Side-chain swaps in a minibinder against a Bacteroides ECF-type sigma factor

The starting design is a 69-residue minibinder that rests its first two helices against a largely helical surface of its target, an RNA polymerase ECF-type sigma factor from Bacteroides. All structures and outcomes described here are computed predictions, and none comes from experiment.

Target sequence: MTAINFNSIYTTYYRRAFLFTLSYVHNDLVAEDIVSEAIIYLWELSKKQEIPSIEAVLITYIRSKSLNYLKHLQVQENVYQNLTDKGQRELEIRISTLEACDPKEVMSEELRSKVKTLLAGMPEKTRIAFISDRLDGKSHKEIAEELGISVKGVEYHISKAVKLLRDNLKEYAPFLIFFI

Starting design: SPPAYPGAFDYLVRAARRALKLHPEPEDALEELNKTVEQLRKSGMVFSKEFLEELQAEFDRLVAEKEAQ

Co-folded model of the target and the binder:
Amino acid sequence: MTAINFNSIYTTYYRRAFLFTLSYVHNDLVAEDIVSEAIIYLWELSKKQEIPSIEAVLITYIRSKSLNYLKHLQVQENVYQNLTDKGQRELEIRISTLEACDPKEVMSEELRSKVKTLLAGMPEKTRIAFISDRLDGKSHKEIAEELGISVKGVEYHISKAVKLLRDNLKEYAPFLIFFI
Amino acid sequence: SPPAYPGAFDYLVRAARRALKLHPEPEDALEELNKTVEQLRKSGMVFSKEFLEELQAEFDRLVAEKEAQ
């Protein structure tokens, strides 16, 4: 329950949680607000109890706050008629996808095994760049130094890894961004 | 030298940016930022004088950016 715990939680999870939230709310300010609240919620909870899955806690919190926002947005947009039919259908899909999200799936052995297999099949630099960025929390500069390539080269490898995972794990779409 | 809590500093700077986008008056945004600082302090985080001075300086810089728009 120290400053080290807060820095570790923030460094490890903020970017992934932000990208996950942003993929649903499509608003940077809203996503930052939800994730900032989620980080504090997680930090406060960690002082009171052991947390078996930090990812499950984060996804549960973010899902709830994102659904609240999206449902309020849906009502608001209907009243003001600000969306086209296509835009309303797209919003309905985001809401229904998030409603179907089961945070227990983030701990699914099936998903973890598939991710592990896909990572093992990647070119070495692509795999290392992705793991170092998403799981180890290293900066792109640190990864570039370790791999002997440019920062843009690191970004290229991470983008390739993300695309491969998204293309091969479509049925897990609600959780893929949390890994990528 | 970086602040004792680099993650906390970045977190608070993001909170400042959001507060400045949400509040027309910088004084209201500063009040919201100070509430966030107090939330972290009540949760056990300790801030040096230097940390708080650097945070205030960054807030002032963000205000100047907003006013230059």

On binder helix 1, the backbones of Gly7 and Ala8 hydrogen-bond to target Asn7, and Tyr11 lies among target Phe6, Tyr10, Ser36 and Ile40. Binder Asp10, Arg14 and Arg18 add polar contacts along the same helix. From helix 2 and the following loop, binder Leu40, Ser43 and Met45 gather around target Trp43. Each mutant is built from and compared with the template, meaning the best design so far.

Mutant 1. Swapping binder arginine 14 to tyrosine and lysine 21 to threonine makes predicted affinity far lower. In the template, Arg14 hydrogen-bonds to target Tyr10, rests against target Tyr14 and forms a salt bridge with target Glu32, while binder Lys21 touches target Leu29. The mutant cannot be placed reliably on the target. Losing the charge pair is a plausible cause, but the effects of the two swaps cannot be separated.

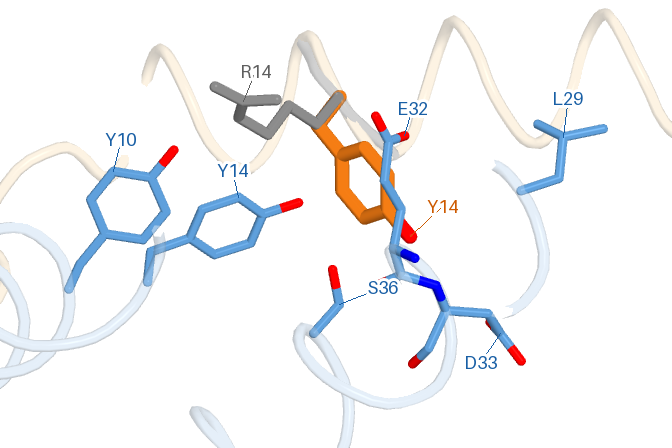
Arginine 14 to tyrosine, overlaid on the template pose, with the old side chain in gray, the new one in orange and target Tyr10, Tyr14, Leu29 and Glu32 in blue. These views use one predicted model apiece and draw its polar contacts as dashes; the text follows the consensus of the predictions, so the two can differ.

Mutant 2. With binder serine 43 changed to tryptophan, predicted affinity is much lower. The small serine on helix 2 fits against target Trp43, hydrogen-bonds to target Glu44 and makes a backbone hydrogen bond to target Lys47. No dependable binding geometry emerges for the mutant, which suggests that a large, rigid ring is hard to accommodate here.

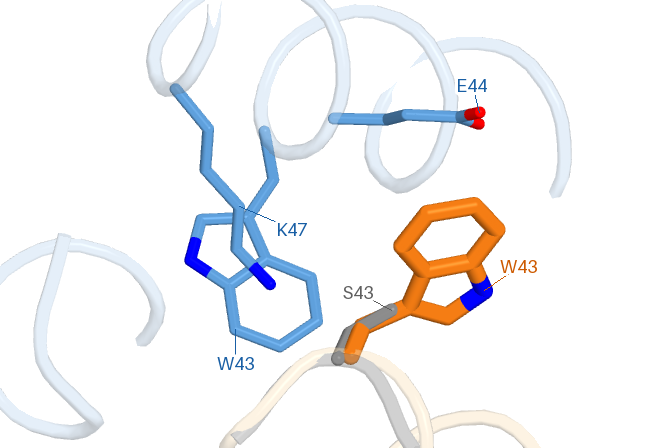
Serine 43 to tryptophan, beside target Trp43, Glu44 and Lys47.

Mutant 3. Changing binder tyrosine 11 to methionine leaves predicted affinity about the same. Methionine covers the same target residues, Phe6, Tyr10, Ser36 and Ile40, but lacks the hydrogen bond to the Ser36 backbone. Filling this space may matter more than that bond, although gains elsewhere, including a salt bridge from binder Arg18 to target Asp33, could be compensating. The template keeps tyrosine.

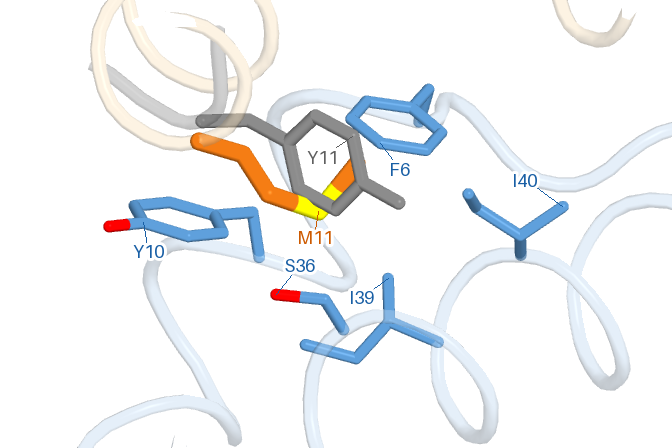
Tyrosine 11 to methionine, among target Phe6, Tyr10, Ser36, Ile39 and Ile40.

Mutant 4. The binder swaps glycine 7 to asparagine and leucine 40 to phenylalanine together give lower predicted affinity. The backbone of Gly7 comes close enough to bond with target Asn7, and binder Leu40 nestles against target Ile40 and Trp43. Both swaps add bulk at close contacts, so either might crowd the interface, but the mutant's placement is too uncertain to tell.

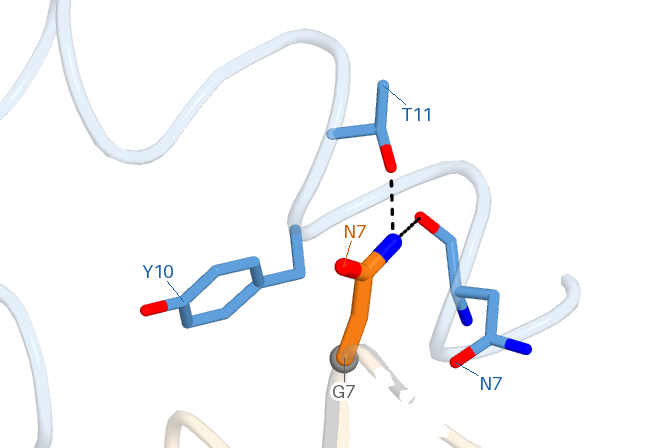
Glycine 7 to asparagine, near target Asn7, Tyr10 and Thr11.

Mutant 5. When the binder takes proline 6 to tyrosine and leucine 40 to lysine, predicted affinity is far lower. Pro6, on helix 1, only grazes target Asn7, whereas binder Leu40 meets the nonpolar side chains of target Ile40 and Trp43. The mutant has no well-defined docking. A charge on that hydrophobic patch seems the likelier problem, though removing the rigid proline may contribute.

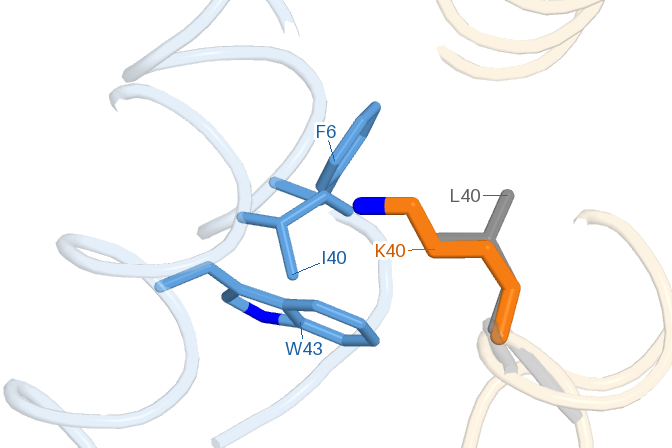
Leucine 40 to lysine, overlaid on the template pose, with target Phe6, Ile40 and Trp43.

Mutant 6. Swapping binder proline 2 to glutamate makes predicted affinity far higher, and this mutant becomes the template. The proline, in the N-terminal loop, has no consistent contact with the target. Glutamate lies against target Asn5 and Phe6 and hydrogen-bonds to Asn5 and the backbones of Phe6 and Asn7. A carboxylate is a good acceptor for exposed backbone amides, so it probably pins the loop down. Binder Pro3 also gains a backbone hydrogen bond to target Asn7, and binder Leu40 now reaches target Phe6.

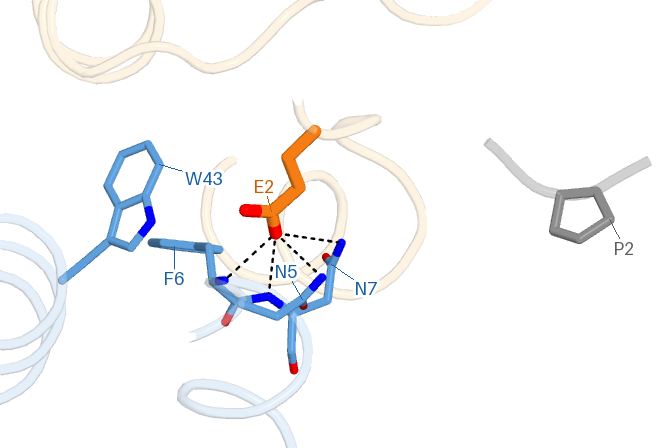
Proline 2 to glutamate, with the earlier binder overlaid on the mutant pose, beside target Asn5, Phe6, Asn7 and Trp43.

Mutant 7. For binder arginine 18 to isoleucine, predicted affinity is much lower. Arg18 extends from helix 1 along target Leu29 and Glu32, pairing with the Glu32 charge and hydrogen-bonding to target Ser36. A short, branched hydrocarbon can supply neither polar interaction, which may be why no trustworthy arrangement of the complex is found.

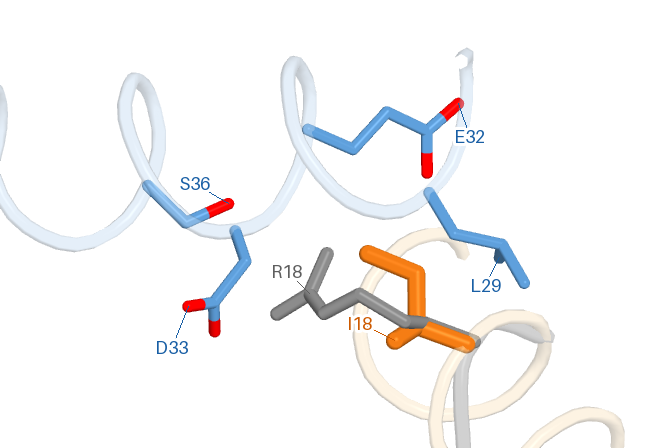
Arginine 18 to isoleucine, overlaid on the template pose, with target Leu29, Glu32, Asp33 and Ser36.

Mutant 8. Trimming binder alanine 8 to glycine yields far lower predicted affinity. The alanine touches target Phe6 and bonds through its backbone to target Asn7, while the mutant's position is unresolved. Only a methyl group is removed, but its loss may both leave a gap beside Phe6 and loosen helix 1, since glycine is a poor helix former.

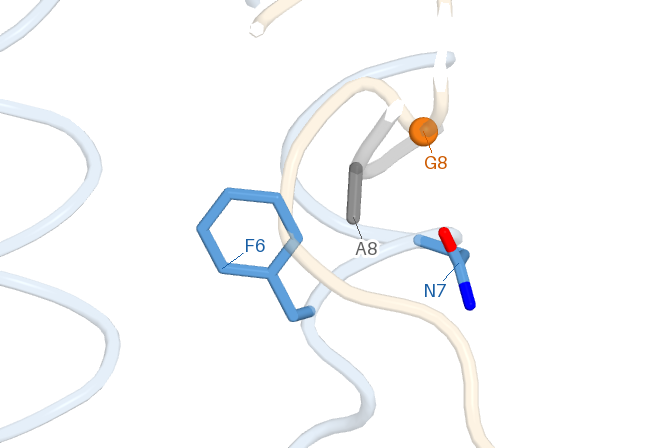
Alanine 8 to glycine, overlaid on the template pose, with target Phe6 and Asn7.

Mutant 9. Binder glycine 7 to tyrosine is combined with arginine 18 to lysine, and predicted affinity is much lower. The modelled complex is too uncertain to show new contacts. Tyrosine may obstruct the close approach of the binder backbone to target Asn7. Lysine keeps the positive charge but lacks the branched guanidinium group, which is suited to spanning target Glu32 and Ser36. Either swap, or both, could be responsible.

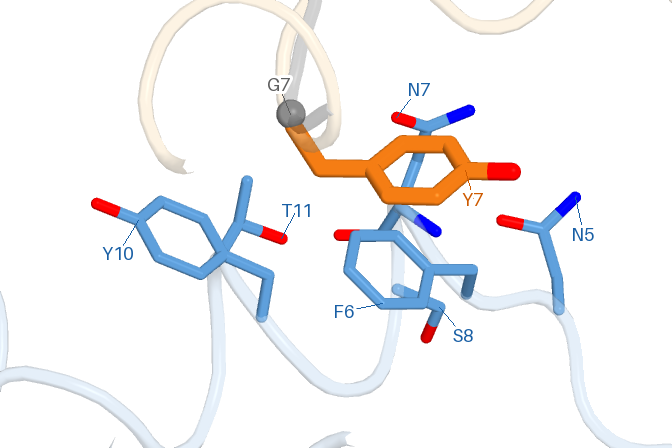
Glycine 7 to tyrosine, overlaid on the template pose, with target Asn5, Phe6, Asn7, Tyr10 and Thr11.

Mutant 10. Changing binder aspartate 10 to asparagine results in lower predicted affinity. Both side chains lean from helix 1 onto target Tyr10, but only aspartate hydrogen-bonds to it. Because the two are nearly the same shape, the likely explanation is that a charged carboxylate accepts a bond from the tyrosine hydroxyl more readily than a neutral amide does.

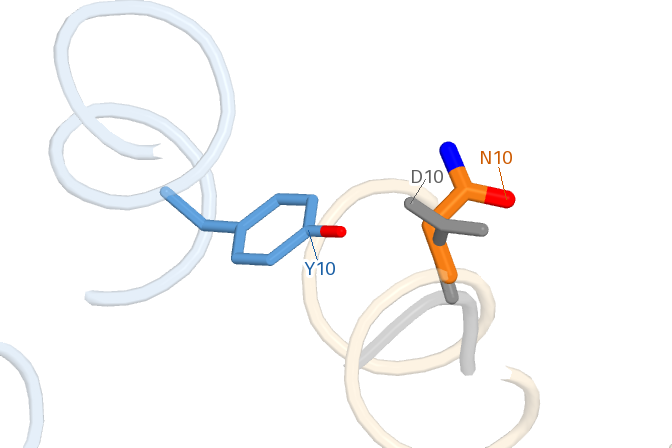
Aspartate 10 to asparagine, next to target Tyr10.

Mutant 11. With binder glutamate 2 swapped to valine, predicted affinity is far lower. Valine has no side-chain acceptor to replace the glutamate's hydrogen bonds to target Asn5 and the backbones of Phe6 and Asn7, and the mutant settles into no clear binding mode. Together with mutant 6, this points to the polar end of glutamate as the useful feature.

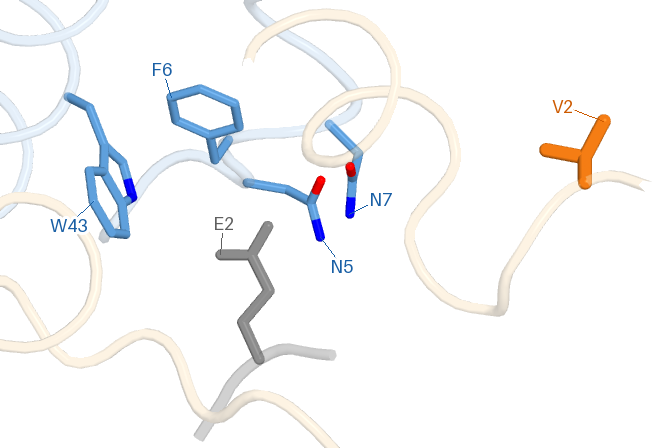
Glutamate 2 to valine, overlaid on the template pose, with target Asn5, Phe6, Asn7 and Trp43.

Mutant 12. Lengthening binder serine 43 to glutamine gives lower predicted affinity. Glutamine retains the serine's interactions with target Trp43, Glu44 and Lys47 and adds packing against Glu44, so the local contacts do not explain the result. Elsewhere, binder Glu2 loses its hydrogen bond to the backbone of target Asn7, though that need not be the cause.

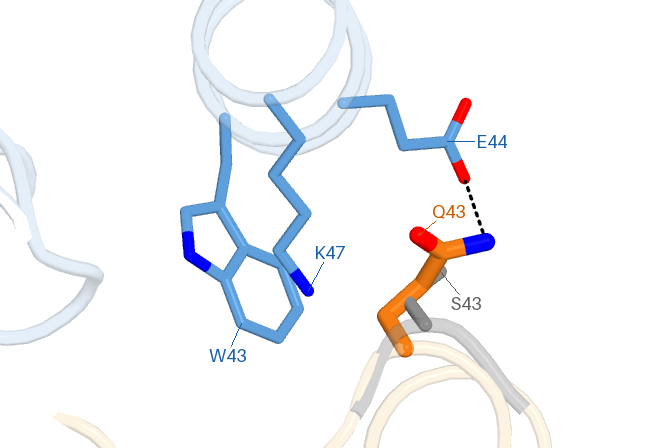
Serine 43 to glutamine, beside target Trp43, Glu44 and Lys47.

Mutant 13. The swap of binder arginine 18 to tyrosine leaves predicted affinity much lower. Tyrosine is large and can donate a hydrogen bond, but it cannot reproduce the salt bridge to target Glu32, and its own contacts cannot be assigned with confidence. As with isoleucine, a neutral side chain appears poorly matched to the acidic stretch at target Glu32 and Asp33.

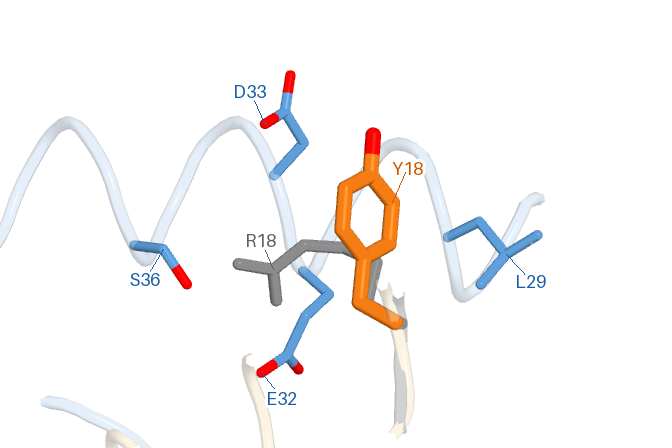
Arginine 18 to tyrosine, near target Leu29, Glu32, Asp33 and Ser36.

Mutant 14. On changing binder glutamine 39 to arginine, predicted affinity is higher, and the swap joins Glu2 in the template. The glutamine, on helix 2, merely brushes target Ile40. Arginine lies along target Ile40 and Glu44 and forms salt bridges with target Glu37 and Glu44. Binder Glu2 gains a salt bridge to target Lys47 but loses its bond to the Asn7 backbone. Binder Arg18 loses its charge pairing with target Glu32, and binder Lys21 leaves target Leu29. The new charge pairs apparently outweigh these losses.

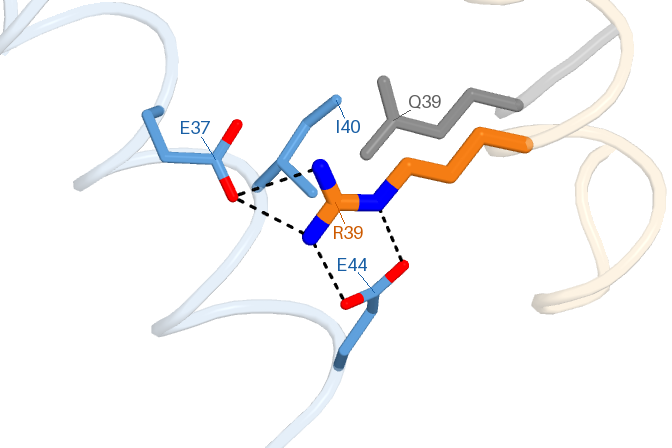
Glutamine 39 to arginine, with target Glu37, Ile40 and Glu44.

Mutant 15. Shrinking binder leucine 40 to serine makes predicted affinity far lower. Leucine sits against target Phe6, Ile40 and Trp43, whereas serine scarcely reaches the latter two. Binder Glu2 also loses its template contacts with target Trp43 and the Phe6 backbone. Contacts regained by binder Lys21 and Ser43 do not make up the difference, probably because the small polar side chain leaves a hydrophobic patch poorly covered.

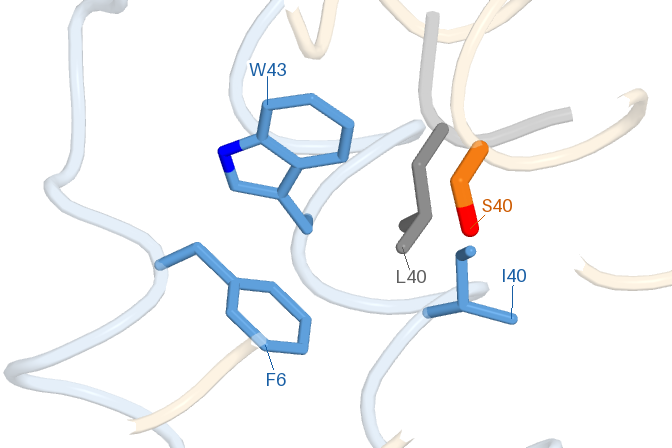
Leucine 40 to serine, facing target Phe6, Ile40 and Trp43.

Mutant 16. Pairing binder tyrosine 5 to serine with serine 43 to lysine gives higher predicted affinity, and both swaps are kept. In the N-terminal loop, Tyr5 only skims target Asn7, while serine fits against it and forms a hydrogen bond. Binder Lys43 stretches across target Ile40, Trp43 and Glu44, with a salt bridge to Glu44 and a backbone hydrogen bond to target Lys47. Binder Arg18 recovers its salt bridge to target Glu32. In exchange, binder Glu2 and Arg39 lose their salt bridges to target Lys47 and Glu44, respectively, and binder Leu40 parts from target Phe6. Both swaps add plausible interactions, so neither can be credited alone.

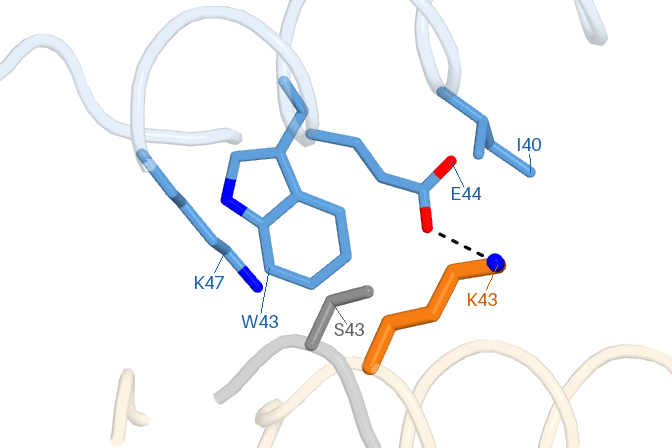
Serine 43 to lysine, with target Ile40, Trp43, Glu44 and Lys47.

Mutant 16 is the best design overall, with a confidently modelled interface and far higher predicted affinity than the start. It carries proline 2 to glutamate, tyrosine 5 to serine, glutamine 39 to arginine and serine 43 to lysine.

Final design: SEPASPGAFDYLVRAARRALKLHPEPEDALEELNKTVERLRKKGMVFSKEFLEELQAEFDRLVAEKEAQ

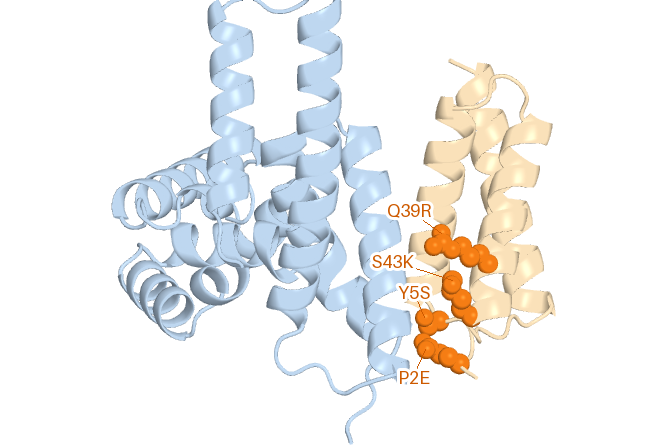
The whole final complex, with the target in pale blue, the binder in pale orange and the side chains that differ from the start as orange spheres.

Against this target, the predictions favor a nonpolar center with well-matched polar edges. Binder Ala8, Tyr11, Leu40 and Met45 cover the patch formed by target Phe6, Ile40 and Trp43, with methionine serving about as well at position 11. At one edge, binder Glu2 supplies an acceptor for the target backbone around Phe6, and binder Asp10 supplies one for target Tyr10, which binder Arg14 also engages. The target's acidic residues are best met by long, positive binder side chains: Arg18 opposite Glu32, Arg39 opposite Glu37 and Lys43 opposite Glu44, the last tested only alongside binder Ser5.

The predictions disfavor proline or valine at binder position 2, glycine at 8, a neutral amide at 10, uncharged side chains at 18, a small polar residue at 40, and tryptophan or glutamine at 43. Enlarging Gly7, replacing Arg14, and placing lysine at 18 or lysine or phenylalanine at 40 also look unfavorable, although that evidence comes only from paired swaps.